# Engineering a nanobody against the ribosome maturation factor RimM

A glutamate projects from a β-strand of RimM, a ribosome maturation factor from Chloroflexota, and all three complementarity-determining regions (CDRs) of the starting nanobody converge on it. Every structure here is a prediction, and every effect on binding is computed from the modelled interface rather than measured.

Target sequence: MPERASVSKQSNTEWVTVGQVVALFGVRGELKVRLLTDIPNRFSELDAVYVGQQHTRHVIESVRPYKGEMIILKLANFDDANAAEALRNAELQIPLSKVAKLPPDSYYQHDILGLQVLTLGGKAVGTIVDIIVTGSNDVYVVKTLDGTQQLIPAIKDVIKQIDLIRRTMHIDPIPGLLDNSDEQDREEEESAEEAKGIQG

Starting nanobody: QVQLVESGGGLVRPGGSLRLSCAASGSSFSSYIMGWYRQAPGKQRELVARIYTSGDPKYADSVKGRFTISRDNAKNAVYLQMNSLKPEDTAVYYCNARHKWYPDDEYWGQGTQVTVSS

Predicted starting complex, target first:
Amino acid sequence: MPERASVSKQSNTEWVTVGQVVALFGVRGELKVRLLTDIPNRFSELDAVYVGQQHTRHVIESVRPYKGEMIILKLANFDDANAAEALRNAELQIPLSKVAKLPPDSYYQHDILGLQVLTLGGKAVGTIVDIIVTGSNDVYVVKTLDGTQQLIPAIKDVIKQIDLIRRTMHIDPIPGLLDNSDEQDREEEESAEEAKGIQG
Amino acid sequence: QVQLVESGGGLVRPGGSLRLSCAASGSSFSSYIMGWYRQAPGKQRELVARIYTSGDPKYADSVKGRFTISRDNAKNAVYLQMNSLKPEDTAVYYCNARHKWYPDDEYWGQGTQVTVSS
Repeated sequence: MPERASVSKQSNTEWVTVGQVVALFGVRGELKVRLLTDIPNRFSELDAVYVGQQHTRHVIESVRPYKGEMIILKLANFDDANAAEALRNAELQIPLSKVAKLPPDSYYQHDILGLQVLTLGGKAVGTIVDIIVTGSNDVYVVKTLDGTQQLIPAIKDVIKQIDLIRRTMHIDPIPGLLDNSDEQDREEEESAEEAKGIQG
Repeated sequence: QVQLVESGGGLVRPGGSLRLSCAASGSSFSSYIMGWYRQAPGKQRELVARIYTSGDPKYADSVKGRFTISRDNAKNAVYLQMNSLKPEDTAVYYCNARHKWYPDDEYWGQGTQVTVSS
């Protein structure tokens, strides 16, 4: 008697929930999304997410890390808060077949050297110029714009996203880790003024 | 950093066609959302077409059916095929690149003039 495996295999589109919308963010249609995976940079490799019982495809316009296990997500065609309200509490899904295609969360030293380091708020810290290998965790040596060096521990609480395509690293600094506190007010006003305008 | 250089602008009669090209310097082109914007004298810059990293396009209503955006990630290039051109399409056309992961990482080209006139 042949087995009944055809029922589960006929469901060739099995879905994995990768995040849940918890709030709107701002007025331009951005969403605060709680990640239901351990690897935030996997969202940066996705082109689309699927929502609802019909699994409606929504193209990802932008994604950036946020505090905790969250991201700020912008979907194409959701351009104001009214449009985005339909997505409140929505589960964001991808096909199971795409899970195996996401890159692993590991990096060679030559890939890390030269990355531009930014805080989660988008403030530039500097460029990685060296890696100090210790007996426990590595330490990234970041040369700041003023020519000083900052030592950034390579731990999950601090290193939030590595993008080897853009050559950037986003960090969540522990208080006192960075000597950037003298410009905290300028940091918070930076969104209205793009003095650099780019991450390069 | 990314530098964008547009080409293909010029003078064309109404009903004619032009193809704009934008060459991007640097790596990571496939991670950028590419777009074309235009600015006519005395008007604000407006979106013409955008192509997401997925390959999905988006068009302004005024150009749907007439313009086609495409990208070639191997050549670090984005194109705008403009057909059935009208005088109101006259503007400086700008190439734009915006990184998907970091919203402030955005670059603009110098622009190329498109003039549609008898």

Numbering runs sequentially along each chain, not by an antibody scheme. The glutamate is RimM Glu61, which initially meets nanobody Ile33, Arg50, Tyr52 and Arg98. All changes are made in the nanobody, and each variant is compared with its parent, the best design up to that point.

## 1. Aspartate 104 to histidine

Asp104 lies in CDR3 and has no lasting contact with RimM. Changing it to histidine is computed to be unfavorable, and the starting design remains the parent. The variant cannot be placed reliably on the target. The contacts do not explain this, although the aspartate may help to shape its own loop.

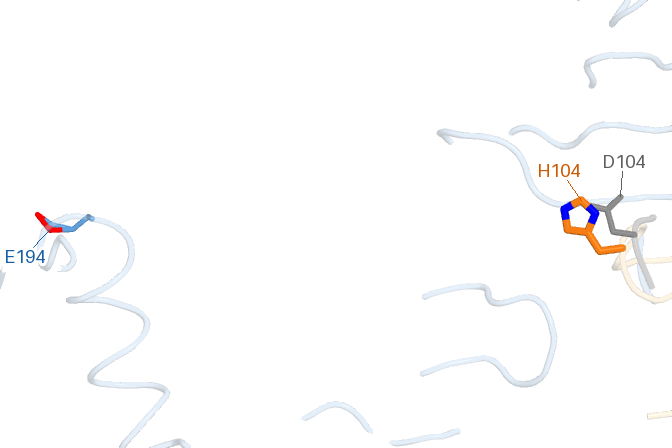
Aspartate 104 to histidine is shown with RimM Glu194, with the old side chain in gray, the new one in orange and the target in blue. Here and below, any dashes link polar atoms that lie close in one sampled model; the description keeps to bonds found in a majority of the models.

## 2. Changes at positions 31, 33, 50 and 101

This variant changes serine 31 to phenylalanine and isoleucine 33 to valine in CDR1, arginine 50 to threonine in CDR2, and tryptophan 101 to tyrosine in CDR3. Ser31 has no regular partner, Ile33 rests against RimM Glu61, and Arg50 forms a salt bridge with that glutamate. Trp101 lies across RimM Ser44, Val63, Arg64 and Pro65.

The variant comes out far ahead in the prediction and becomes the parent. The nanobody shifts, and Phe31 meets RimM His170. Tyr101 stays against Ser44 and Val63 and adds a hydrogen bond to the Ser44 backbone. Val33 still touches Glu61, but Thr50 does not. Nanobody Tyr52 also loses its hydrogen bond to Glu61, and Thr53 and Lys100 lose polar links to RimM Asp47. The new fit apparently outweighs these losses, though this comparison cannot credit any single change.

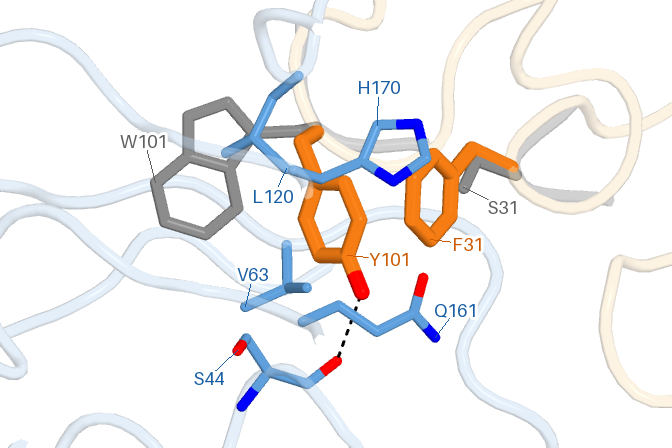
Tryptophan 101 to tyrosine and serine 31 to phenylalanine appear with RimM Ser44, Val63 and His170, with the old nanobody laid onto the new pose.

## 3. Aspartate 56 to serine

In CDR2, Asp56 forms a salt bridge with RimM Arg57 and leans on Val59. Changing it to serine is predicted to destabilize the complex greatly, so the parent is kept. No dependable binding mode emerges, probably because a short, neutral side chain cannot replace the carboxylate opposite the arginine.

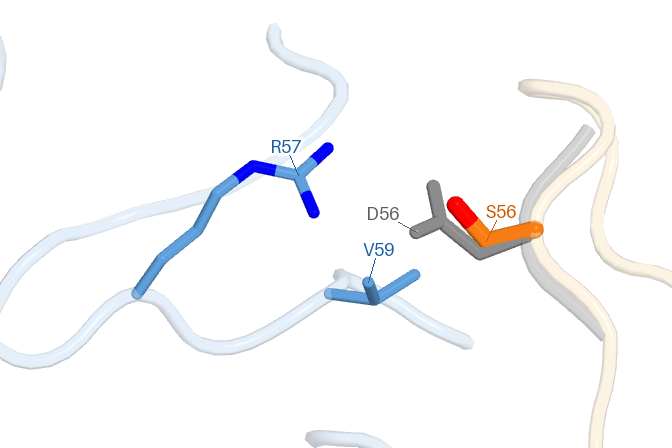
Aspartate 56 to serine is overlaid on the parent's pose beside RimM Arg57 and Val59.

## 4. Valine 33 to asparagine and histidine 99 to tyrosine

Val33 touches RimM Glu61, while His99 in CDR3 hydrogen-bonds to the backbone of RimM Leu120 and contacts Gly121. With asparagine and tyrosine in their places, predicted affinity rises, and both changes are carried forward.

The nanobody moves again. Asn33 hydrogen-bonds to the Glu61 backbone, and Tyr99 to the backbone of RimM His110. Nanobody Phe31 now lies against RimM Gln109 and His110, and Ser27 in CDR1 reaches RimM Asp130. Both new side chains seem to put a polar group within reach of exposed main chain, but their contributions cannot be separated.

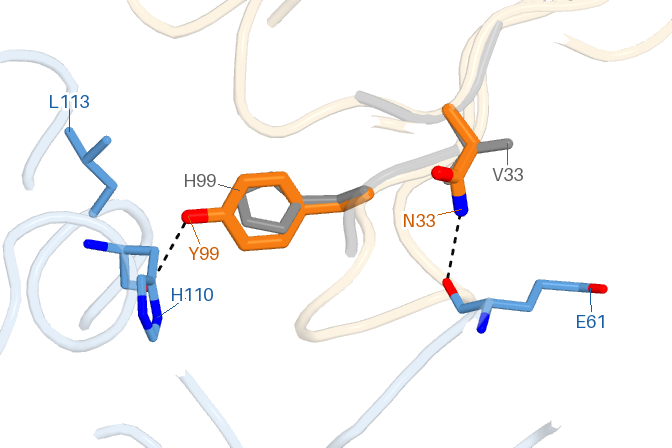
Histidine 99 to tyrosine and valine 33 to asparagine appear with RimM Glu61, His110 and Leu113, with the old nanobody laid onto the new pose.

## 5. Aspartate 56 to histidine

Asp56 still pairs with RimM Arg57 and touches Val59. The histidine variant comes out behind in the prediction and is set aside. Its ring keeps the Val59 contact but forms no salt bridge, which suggests that packing alone does not make up for the negative charge.

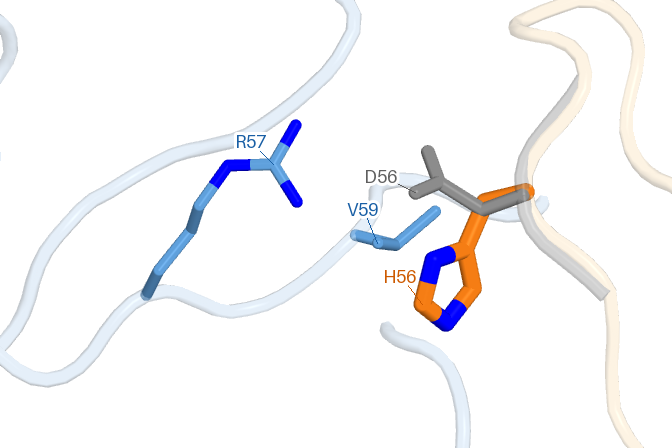
Aspartate 56 to histidine is drawn with RimM Arg57 and Val59.

## 6. Tyrosine 102 to arginine

Tyr102 in CDR3 rests against RimM Arg167. The change to arginine is computed to be favorable, and this variant becomes the parent.

The contacts do not account for the gain. Arg102 brings a positive charge close to Arg167, which would ordinarily be repulsive, and nanobody Phe31 loses a contact with RimM Leu113.

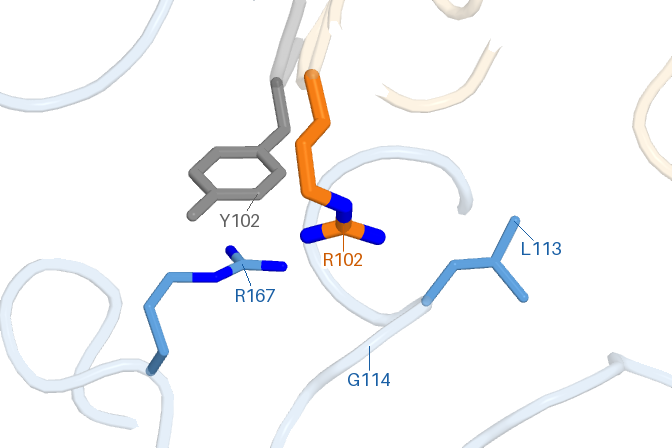
Tyrosine 102 to arginine is shown with RimM Leu113, Gly114 and Arg167.

## 7. Lysine 100 to histidine

Lys100 in CDR3 runs past RimM Ile60 and hydrogen-bonds to the backbone of Leu46, while its own main chain pairs with that of Val63. With histidine here, predicted affinity falls sharply, and lysine is retained.

His100 preserves the Ile60 and Val63 interactions but bonds to the backbone of Glu61 instead of Leu46. Nanobody Tyr52 also regains its hydrogen bond to Glu61. The likely cost is the Leu46 link, which suits a long, flexible side chain ending in a charged donor.

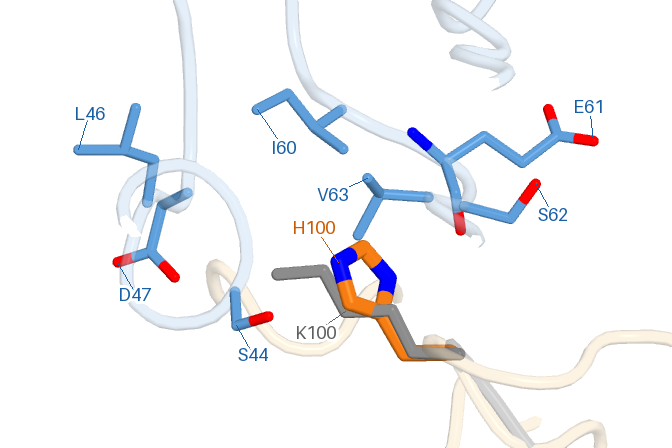
Lysine 100 to histidine is shown among RimM Leu46, Ile60, Glu61 and Val63.

## 8. Changes at positions 31, 99, 101 and 104

This variant changes phenylalanine 31 to serine, tyrosine 99 to histidine, tyrosine 101 to tryptophan and aspartate 104 to glutamate. In the current parent, the three aromatic residues gather around RimM His110, with Tyr99 bonded to its backbone. Tyr101 hydrogen-bonds to His110 and the Ser44 backbone, and Asp104 has no steady partner.

The combination is computed to be unfavorable and is not kept. Ser31, His99 and Glu104 make no lasting contacts, and Trp101 merely sits against Ser44 and Val63. Loss of the cluster around His110 is a plausible cause.

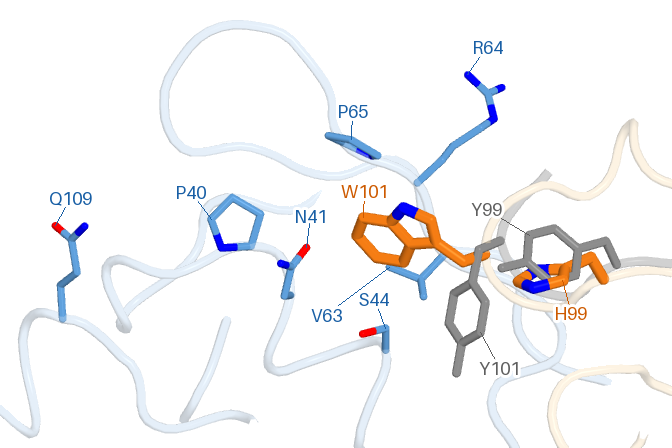
Tyrosine 101 to tryptophan and tyrosine 99 to histidine appear with RimM Ser44, Val63, Arg64 and Gln109.

## 9. Serine 54 to lysine and aspartate 56 to tryptophan

In CDR2, Ser54 touches RimM Asp47, and Asp56 engages Arg57 and Val59. Introducing lysine and tryptophan puts the variant far behind in the prediction, and the parent stands. The model finds no convincing placement. Lysine could in principle pair with Asp47, but the added bulk and the lost Arg57 salt bridge may outweigh any attraction.

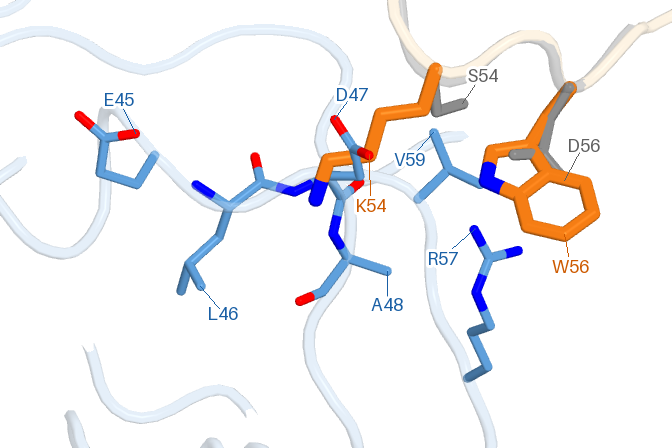
Aspartate 56 to tryptophan and serine 54 to lysine are overlaid on the parent's pose with RimM Asp47, Arg57 and Val59.

## 10. Asparagine 33 to glutamine

Asn33 hydrogen-bonds to the backbone of RimM Glu61, and glutamine carries the same amide one methylene farther out. Predicted affinity falls, so asparagine stays.

Gln33 only grazes Glu61. Nanobody Phe31 and Tyr99 also lose their packing against RimM His110, as Lys100 does against Ile60. The backbone bond appears to need the shorter reach, and a mismatch may unsettle the neighboring loop.

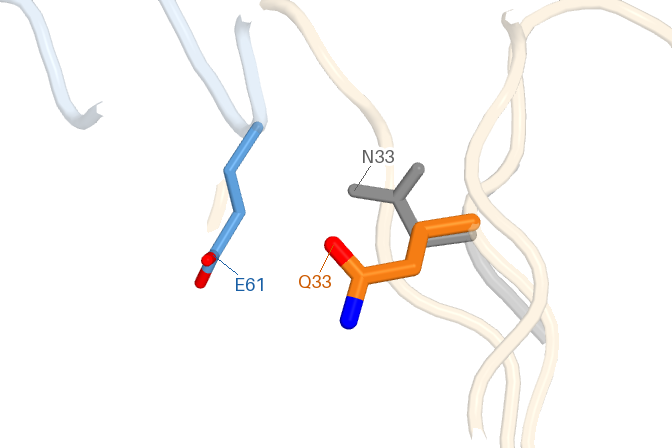
Asparagine 33 to glutamine is drawn beside RimM Glu61.

## 11. Serine 54 to histidine and proline 103 to glutamine

Ser54 lies against RimM Asp47, and Pro103 in CDR3 against RimM Ser62. Histidine and glutamine together are predicted to destabilize the complex severely, and neither is adopted. The binding geometry becomes uncertain. Histidine may crowd Asp47, or removing proline may loosen CDR3, but this variant cannot distinguish the two.

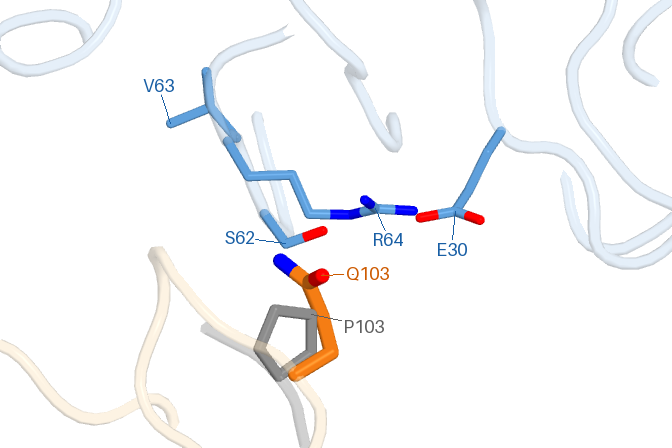
Proline 103 to glutamine is overlaid on the parent's pose with RimM Ser62, Val63 and Arg64.

## 12. Tyrosine 101 to tryptophan

Tyr101 fits among RimM Ser44, Val63 and His110, hydrogen-bonding to the Ser44 backbone and to His110. Made alone, the change to tryptophan is computed to be strongly unfavorable, and tyrosine remains.

Trp101 still touches Ser44 and Val63 but makes neither hydrogen bond, and both it and nanobody Tyr99 lose packing against His110. Contacts gained by nanobody Tyr52 and Pro103 do not compensate. The site probably favors the tyrosine hydroxyl, which can both donate and accept hydrogen bonds. Variant 8 includes this change yet suffers less, so the effects seem to depend on the surrounding residues.

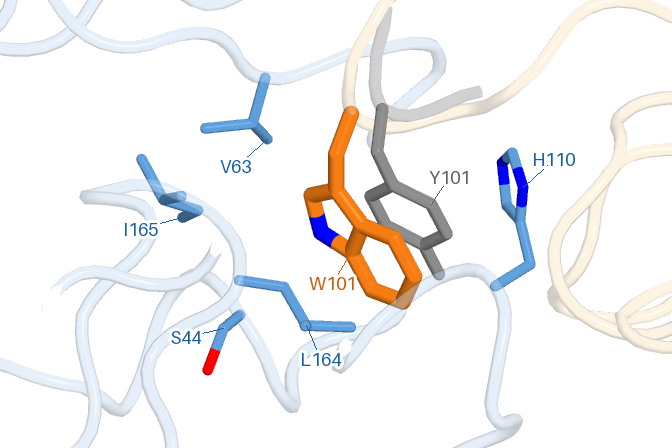
Tyrosine 101 to tryptophan is shown with RimM Ser44, Val63 and His110.

## 13. Changes at positions 27, 33, 53 and 100

The changes are serine 27 to asparagine, asparagine 33 to glycine, threonine 53 to tyrosine and lysine 100 to valine. Ser27 has no persistent contact in this parent, and Thr53 only brushes RimM Asp47. Asn33 bonds to the Glu61 backbone, and Lys100 engages RimM Leu46, Ile60 and Val63.

Predicted affinity falls steeply, and the variant is dropped. It yields no trustworthy complex. Neither glycine nor valine can form a side-chain hydrogen bond, which offers a likely explanation, though the other changes may contribute.

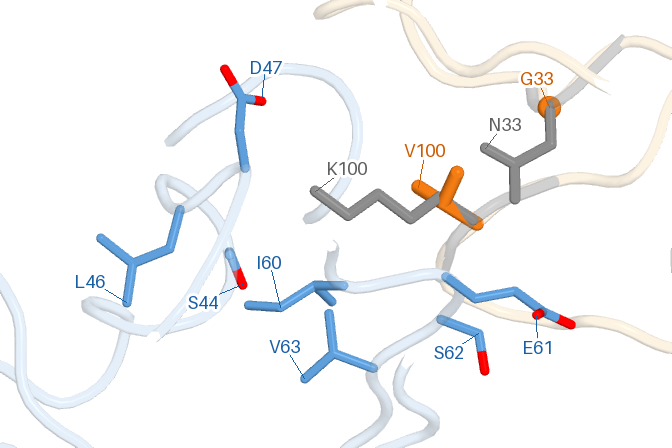
Lysine 100 to valine and asparagine 33 to glycine are overlaid on the parent's pose with RimM Leu46, Ile60, Glu61 and Val63.

## 14. Tyrosine 52 to asparagine

Tyr52 in CDR2 covers RimM Val59, Glu61 and Ala76. The asparagine variant comes out far behind in the prediction, leaving the parent in place. Its position on RimM is unresolved. A small polar amide presumably cannot cover the nonpolar valine and alanine as a ring does.

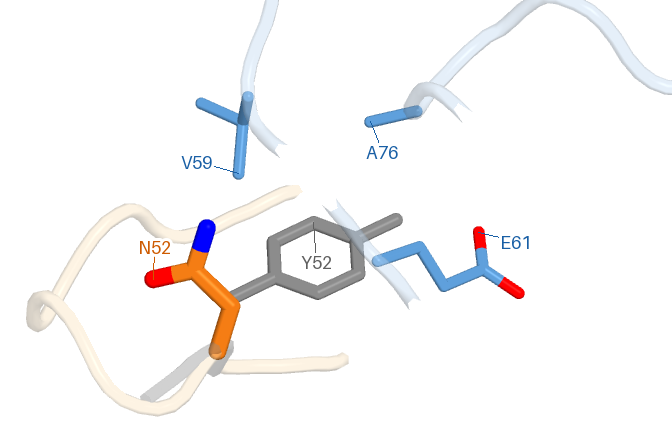
Tyrosine 52 to asparagine is overlaid on the parent's pose with RimM Val59, Glu61 and Ala76.

## 15. Tyrosine 52 to lysine

Here the ring over RimM Val59, Glu61 and Ala76 gives way to lysine, a possible charge partner for the glutamate. The change is predicted to destabilize the complex greatly and is rejected. No well-defined arrangement results. Taken with the asparagine variant, this suggests that the patch needs a broad packing surface, which an opposite charge does not replace.

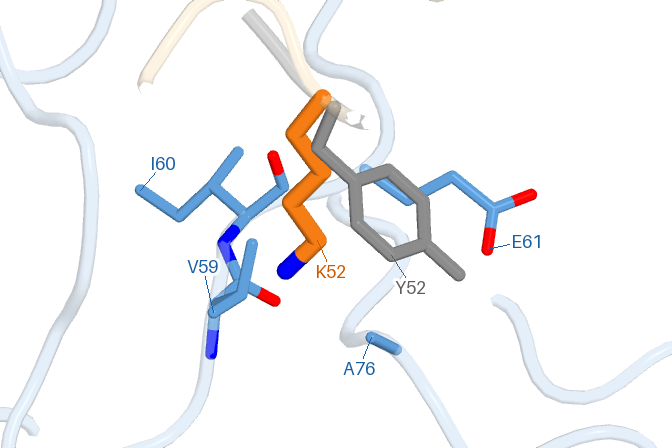
Tyrosine 52 to lysine is overlaid on the parent's pose with RimM Val59, Ile60, Glu61 and Ala76.

## 16. Changes at positions 28, 33, 100 and 102

This variant changes serine 28 to isoleucine, asparagine 33 to proline, lysine 100 to proline and arginine 102 to tyrosine. Ser28 in CDR1 has no regular partner, Asn33 bonds to the RimM backbone at Glu61, Lys100 does so at Leu46 and Val63, and Arg102 lies near RimM Arg167.

The set is computed to be highly unfavorable, and the parent is kept. The variant has no reliable pose. The prolines are reasonable suspects, since proline restricts the backbone and has no hydrogen-bond donor, but restoring Tyr102 also reverses the change made in variant 6.

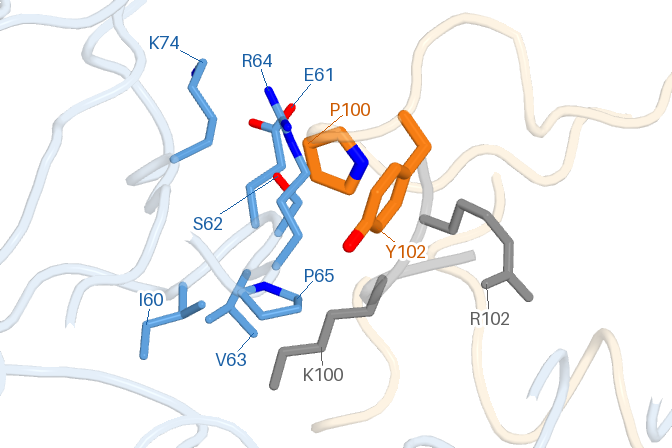
Lysine 100 to proline and arginine 102 to tyrosine are overlaid on the parent's pose with RimM Ile60 through Pro65.

## What the predictions favor at this site

The best design overall is variant 6, which comes out far ahead of the starting nanobody in the prediction and has a confidently modelled interface. It differs from the start in carrying Phe31, Asn33, Thr50, Tyr99, Tyr101 and Arg102.

Final nanobody: QVQLVESGGGLVRPGGSLRLSCAASGSSFSFYNMGWYRQAPGKQRELVATIYTSGDPKYADSVKGRFTISRDNAKNAVYLQMNSLKPEDTAVYYCNARYKYRPDDEYWGQGTQVTVSS

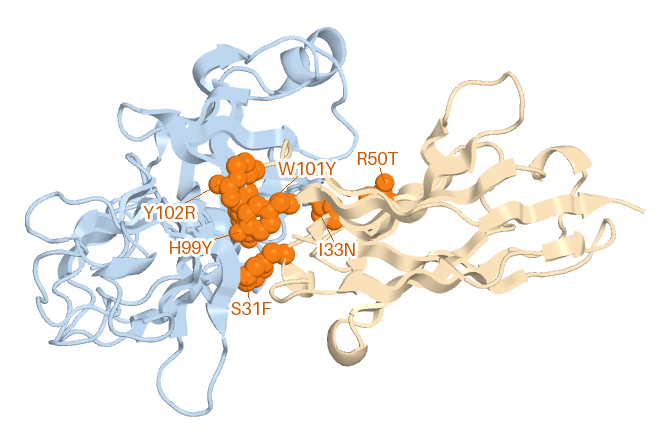
The final complex is shown with RimM in pale blue, the nanobody in pale orange and the side chains that differ from the start as orange spheres.

The predictions favor a binder that hydrogen-bonds to exposed RimM backbone with side chains of suitable reach: asparagine at position 33 for Glu61, lysine at 100 for Leu46, and tyrosine at 101 for Ser44. Tyr101 also joins Phe31 and Tyr99 around RimM His110, although those two residues are never tested singly. In CDR2, the preference is for an aromatic ring at 52 over RimM Val59 and Ala76, and a carboxylate at 56 opposite Arg57. Arginine is preferred to tyrosine at 102 for reasons that remain unclear. Nanobody Ser54, Pro103 and the salt bridge from Lys58 to RimM Asp79 complete the interface, but their separate worth is unknown.

The predictions argue against removing the ring at 52 or the charge at 56, lengthening the amide at 33, placing histidine at 100 or 104, and enlarging 101 to tryptophan. Despite its charge, RimM Glu61 appears well served by a ring packed against it and a short amide bonded to its backbone.